# Editing a minibinder against a pilin assembly thiol-disulfide isomerase

The target is the type-F conjugative transfer system pilin assembly thiol-disulfide isomerase from Enterobacterales.

Target sequence: MHQRTERMMMTLLALLGLGMSTANASTRDEIAQLQHSAQQRAQAGTATDSRAAAPQPARWLTLSNGARVNLNDWTVVLFMQGHCGYCQKFDPLIKAMSAQHGFPLFVYTFDGQGDQTFPEAIPAPPDVMRTFFPGLPVASPTTFLVNVHTLATYPLIQGAADEAGFMARLDTVLQDATMRGGAR

Starting binder: DPELFRNLLLHLRIYAAAPEKEITDPELRREFKRRAREARRELERAGERSARSGDDSELSETFISLLESLAEFAAEATGEDRDYAAEMRRYLQ

All structures and binding changes described here are computed, not measured.

## Step 1: H11->M

How does H11->M rate as a change to the binder?

Prediction: Harmful, most likely. In helix 1, H11 lies against the target's F106, Y108, I122 and P125 and hydrogen-bonds to Y108. Methionine keeps F106 and Y108 but trades the rest for V77 and F132 as the binder shifts. Greasy contact apparently cannot replace the ring's fit and hydrogen bond. The starting design remains the current lead.

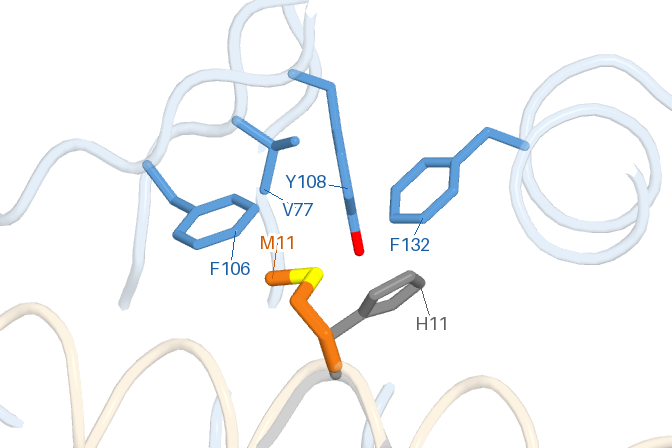
H11->M near target V77, F106, Y108 and F132, with the old side chain gray, the new one orange and target residues blue. Throughout, dashed lines are the polar contacts of just the one model drawn; some don't hold up in repeat predictions, and the text doesn't count them.

## Step 2: Y15->P

What does Y15->P do to the strength of the complex?

Prediction: It weakens it greatly. Y15 rests on the target's P125 and hydrogen-bonds to its D127. Proline touches D127 and V128 in a different binding arrangement. It lacks the hydroxyl and aromatic ring, and probably distorts helix 1 as well.

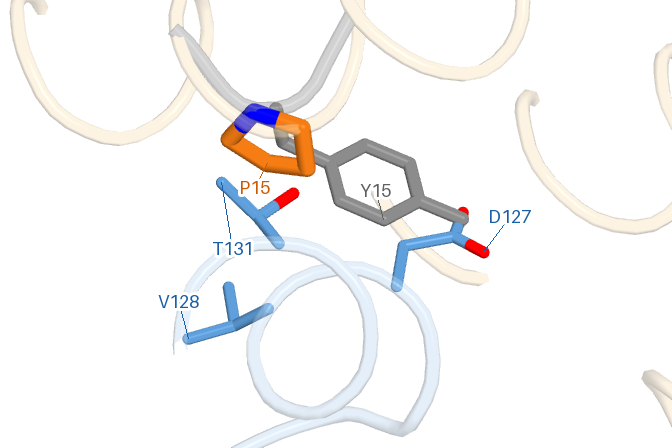
Y15->P with target D127, V128 and T131.

## Step 3: A17->R

Does A17->R make binding stronger or weaker?

Prediction: Stronger. From helix 1, alanine only grazes the target's T131. With a shift in pose, arginine lies along T131 and L151 and hydrogen-bonds to T153 and the L151 backbone. Its length plausibly brings unused surface within reach. This variant becomes the current lead.

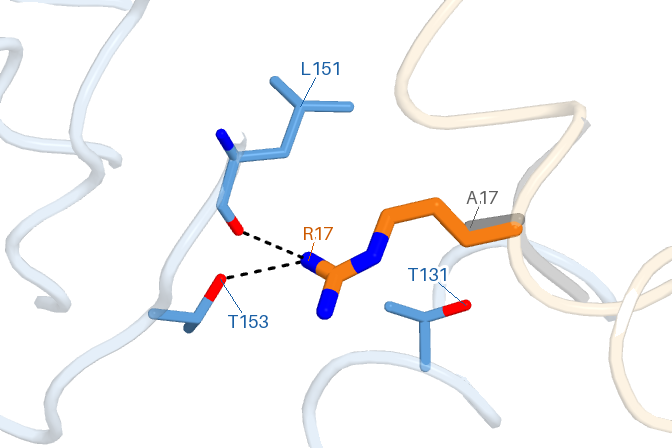
A17->R with target T131, L151 and T153.

## Step 4: I14->A and R82->K

Would you keep or drop the variant with I14->A and R82->K?

Prediction: Drop it; binding suffers badly. In the current lead, I14 of helix 1 nestles against the target's Y108, V128 and F132, while loop residue R82 forms a salt bridge with its D127. The variant cannot be placed reliably on the target. Alanine may leave a hydrophobic gap, and lysine keeps the charge with a different geometry, but their effects cannot be separated.

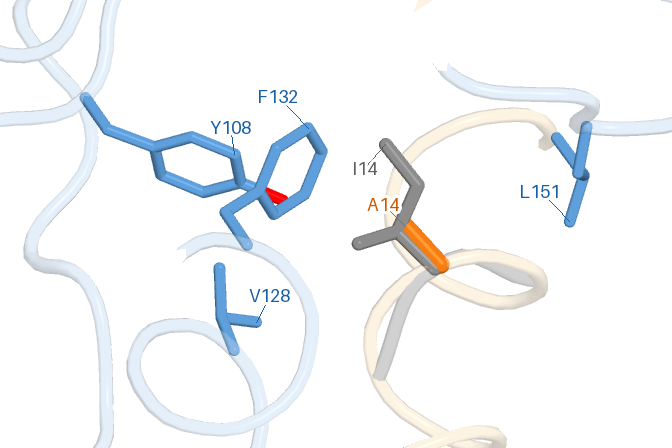
I14->A, laid onto the earlier pose, with target Y108, V128, F132 and L151.

## Step 5: E22->K

Is the E22->K variant an improvement over the current lead?

Prediction: No, it is a large setback. E22, in helix 1, forms a salt bridge with the target's R130, despite sitting near the acidic D127. Lysine puts a positive charge beside R130, and the binder docks differently. Turning that attraction into repulsion is the likely cause.

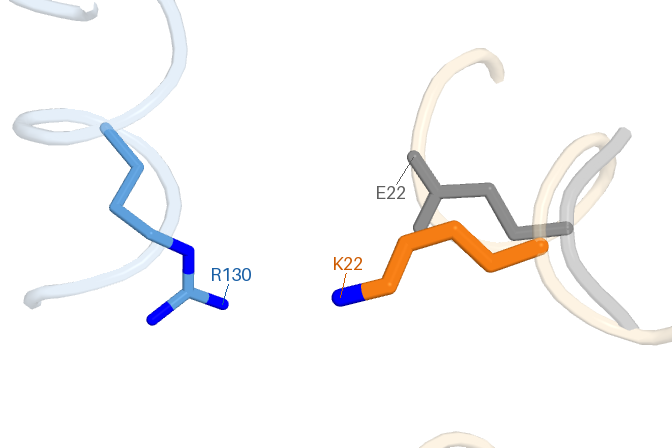
E22->K with target R130.

## Step 6: H11->L and Y91->R

Following H11->L and Y91->R, how does the binder compare with the current lead?

Prediction: It binds far worse, with no dependable docking arrangement. Leucine cannot make H11's hydrogen bond to the target's Y108. Arginine replaces a helix 4 tyrosine that covers target I122 and P123 and hydrogen-bonds to the E120 backbone. The result agrees with step 1 on the value of histidine, though either edit could be responsible.

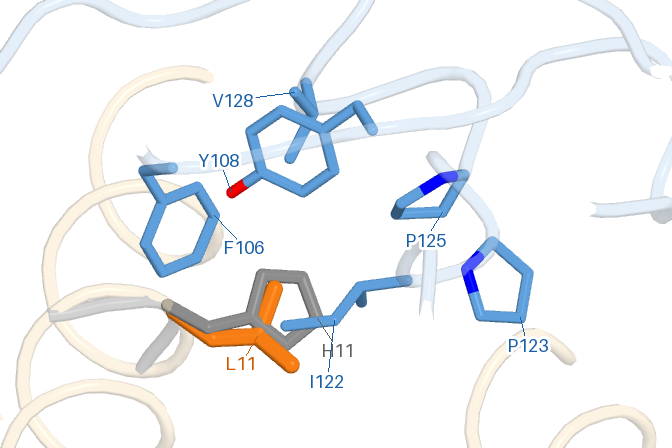
H11->L, laid onto the earlier pose, with target F106, Y108, I122, P123, P125 and V128.

## Step 7: R13->H

How would you rate the effect of R13->H on binding?

Prediction: Neutral, most likely. R13, in helix 1, hydrogen-bonds to the backbone of target V148 and H149 and leans on L151. The shorter histidine keeps only L151, while the pose shifts and binder R35 gains a salt bridge to target E30. The lost bonds seem dispensable or compensated. The current lead keeps R13.

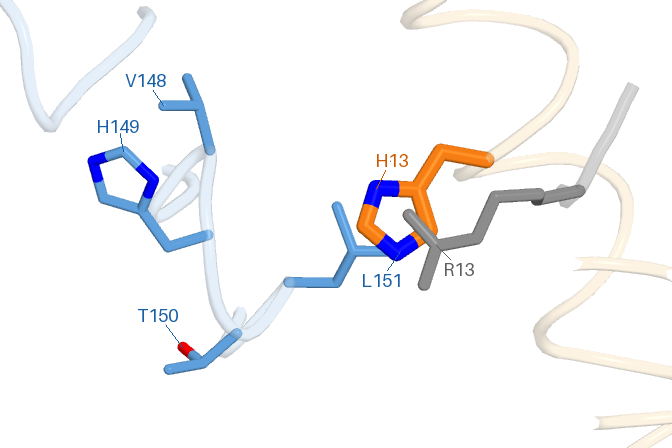
R13->H with target V148, H149, T150 and L151.

## Step 8: R13->F

What happens to the strength of the complex with R13->F?

Prediction: Nothing notable. Phenylalanine also forfeits the backbone hydrogen bonds, resting instead on the target's H149 and L151. In the shifted pose, binder helix 2 gains contact with target I31, L34 and Q35. Arginine, histidine and phenylalanine all touch L151, which may be enough here. R13 stays.

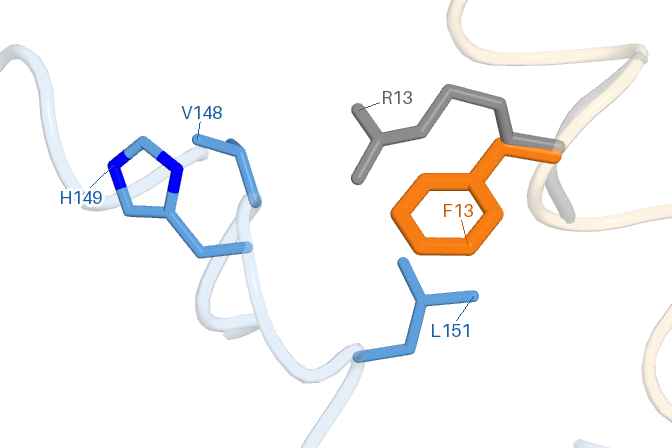
R13->F with target V148, H149 and L151.

## Step 9: N7->R and P19->L

With N7->R and P19->L, is binding stronger or weaker?

Prediction: Stronger. Both sit in helix 1. N7 touches only the target's F106, whereas arginine extends to E120 and I122 too. Leucine touches target D127 as proline did, but may suit the helix better. As the pose adjusts, binder H11 gains target F106, and binder Y15 and A18 gain V128, although Y15 loses its hydrogen bond to D127. Neither edit can take sole credit, and both enter the current lead.

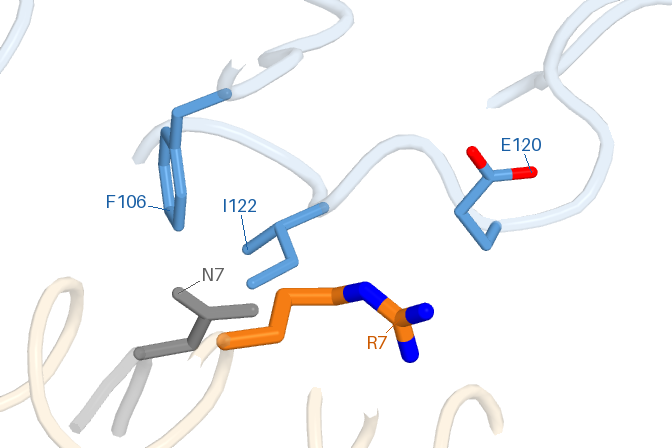
N7->R with target F106, E120 and I122.

## Step 10: D25->F and Y84->F

Is the variant with D25->F and Y84->F one to keep or drop?

Prediction: Drop it; binding suffers. Both are loop positions, and neither residue at 25 engages the target steadily. F84 still lies on target P123 and P125 and adds A124, but lacks tyrosine's hydrogen bond to the P123 backbone. Binder M88 also slips off P123. The missing hydroxyl is a reasonable suspect, though D25->F could act indirectly.

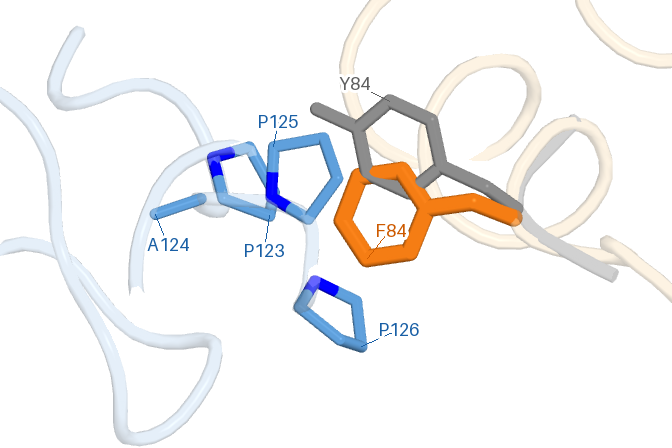
Y84->F with target P123, A124, P125 and P126.

## Step 11: R6->L and I14->D

Do R6->L and I14->D improve on the current lead?

Prediction: No, they set it far back, and no trustworthy pose emerges. R6, in helix 1, only brushes the target's Q56. Aspartate at 14 would bring a charge into the hydrophobic patch of target Y108, V128 and F132. That is the likelier cause, although the pair does not isolate it.

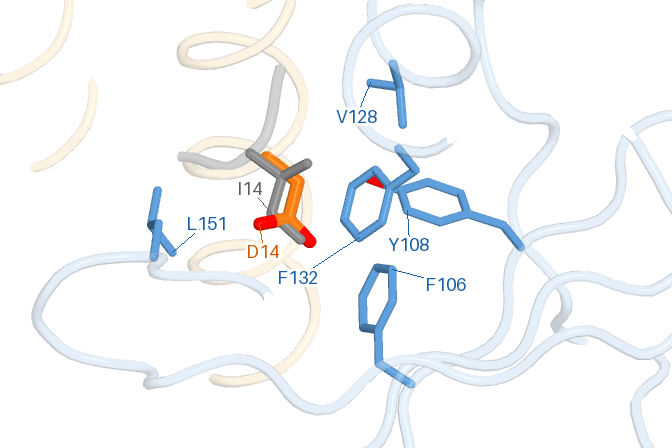
I14->D, laid onto the earlier pose, with target F106, Y108, V128, F132 and L151.

## Step 12: R7->K

After R7->K, how does binding compare with that of the current lead?

Prediction: It is comparable. Lysine keeps the target's F106 and I122 but lets go of E120, and a shift takes binder H11 off target P125. Either long, basic side chain seems to serve, so touching E120 looks optional. R7 stays.

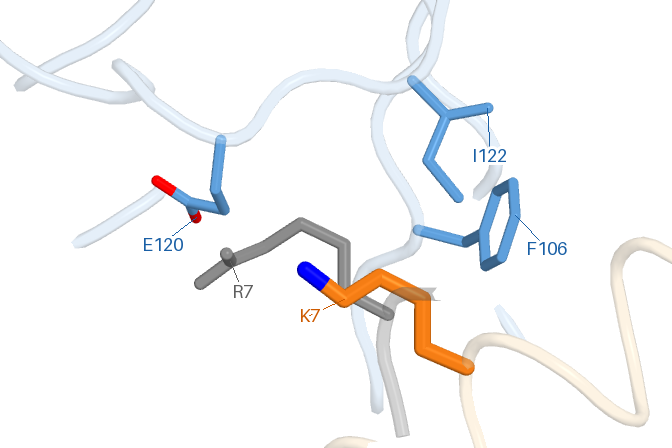
R7->K with target F106, E120 and I122.

## Step 13: I14->F and R17->L

How do I14->F and R17->L rate together?

Prediction: Neutral, most likely. F14 keeps the target's Y108 and F132, leaves V128, and reaches V77, F106, V146 and L151. L17 stays on L151 but loses the hydrogen bond that R17 makes to the target's T150 backbone in the current lead. The pose shifts, and binder E80 loses its salt bridge to target R130. Broader hydrophobic contact may offset the polar losses, or both edits may simply be tolerated. Neither is carried forward.

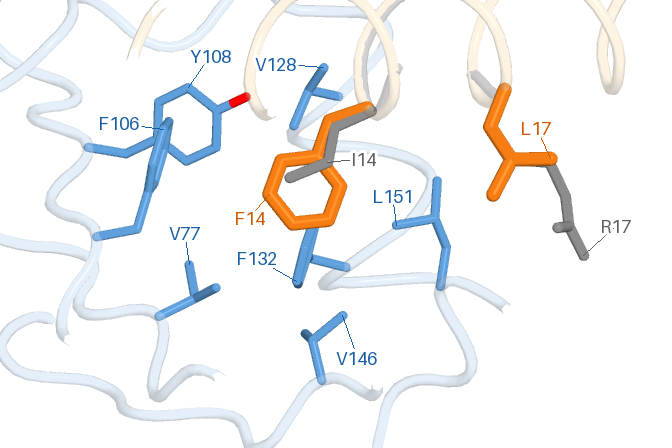
I14->F and R17->L with target V77, F106, Y108, V128, F132, V146 and L151.

## Step 14: E27->K

What does E27->K do to the complex's strength?

Prediction: Nothing notable. Neither glutamate nor lysine at this helix 2 position holds a steady contact with the target. Unlike in step 5, the reversed charge has no partner to disturb, which may explain the tolerance. E27 stays.

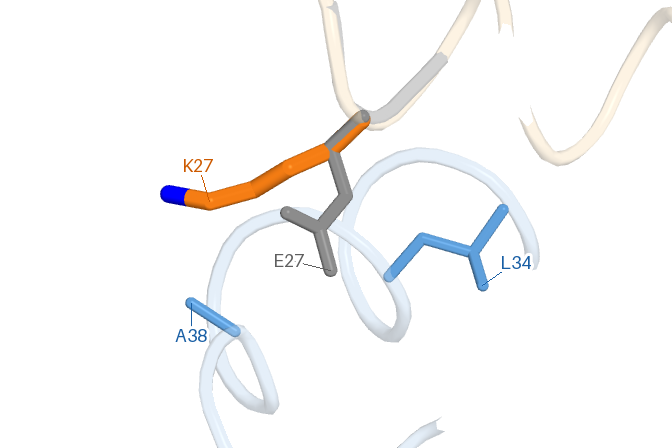
E27->K with target L34 and A38.

## Step 15: A18->H and K21->H

Is binding stronger or weaker with A18->H and K21->H?

Prediction: Weaker. In helix 1, A18 fits against the target's D127 and V128. H18 gains a hydrogen bond to T131 but leaves V128, while H21 loses lysine's glancing contact with T131. The pose shifts, separating binder I14, Y15 and L19 from target F132, V128 and D127, respectively. The ring at 18 may wedge the helix away, though K21->H could contribute.

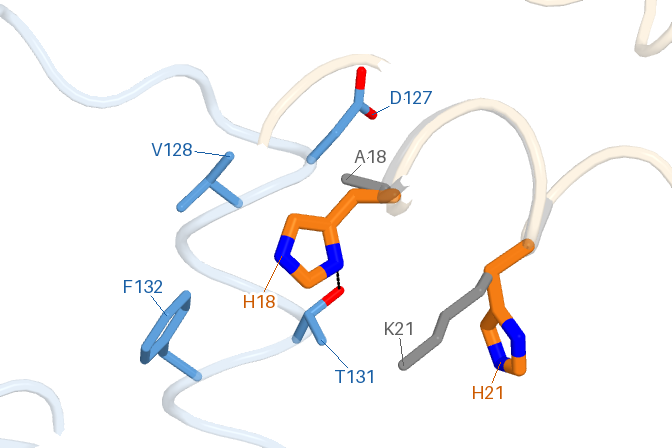
A18->H and K21->H with target D127, V128, T131 and F132.

## Step 16: A18->V

Would you keep the A18->V variant or drop it?

Prediction: Either way; binding hardly shifts. Valine keeps the target's D127 and V128 and adds T131, but binder I14 and Y15 lose V128. The modest extra bulk seems to exchange one contact for another. A18 stays.

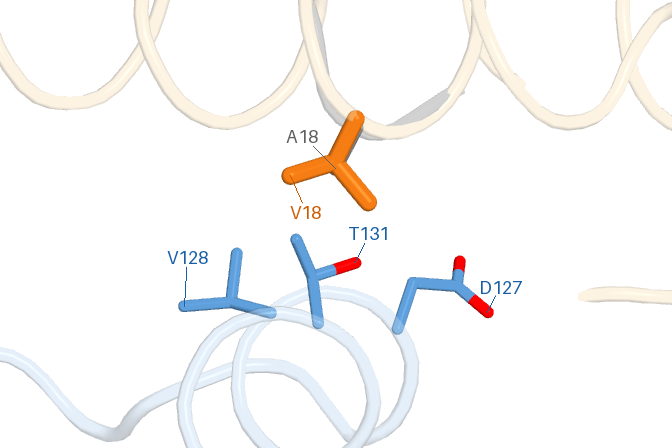
A18->V with target D127, V128 and T131.

## The resulting design

The best design comes from step 9 and carries N7->R, A17->R and P19->L. It is predicted to bind far better than the start, with a confidently modelled interface.

Final binder: DPELFRRLLLHLRIYARALEKEITDPELRREFKRRAREARRELERAGERSARSGDDSELSETFISLLESLAEFAAEATGEDRDYAAEMRRYLQ

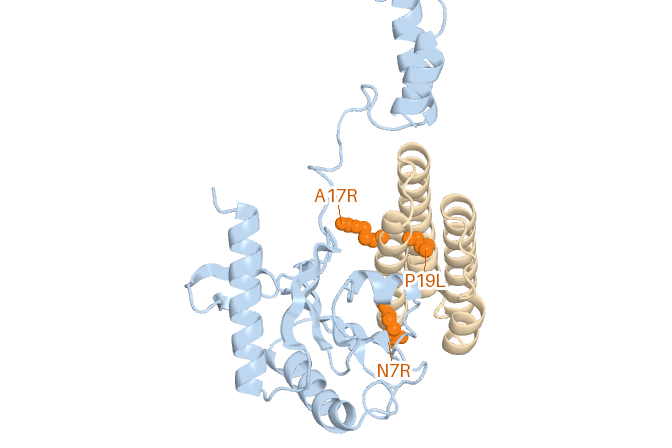
The whole final complex, with the target pale blue, the binder pale orange and side chains that differ from the start as orange spheres.

## What this target wants from a binder

The predictions favor an undistorted helix 1 laid across the target's F106, Y108, V128 and F132. At its center, they favor binder H11, which hydrogen-bonds to Y108, a substantial hydrophobic residue at 14, and tyrosine over proline at 15. Position 18 suits alanine or valine. On the flanks, arginine or lysine serves at 7, alongside L19, and arginine outperforms alanine at 17 by reaching target L151. Position 13 accepts arginine, histidine or phenylalanine.

Around that core, the predictions favor an acidic residue at binder position 22 facing target R130. The best design also retains R82 against target D127, and Y84 and Y91 hydrogen-bonded to the target backbone at P123 and E120, although these are only tested in paired edits.

The clearest changes to avoid are methionine at 11, proline at 15 and lysine at 22. Paired edits also caution against leucine at 11, a tiny or charged residue at 14, and a bulky ring at 18.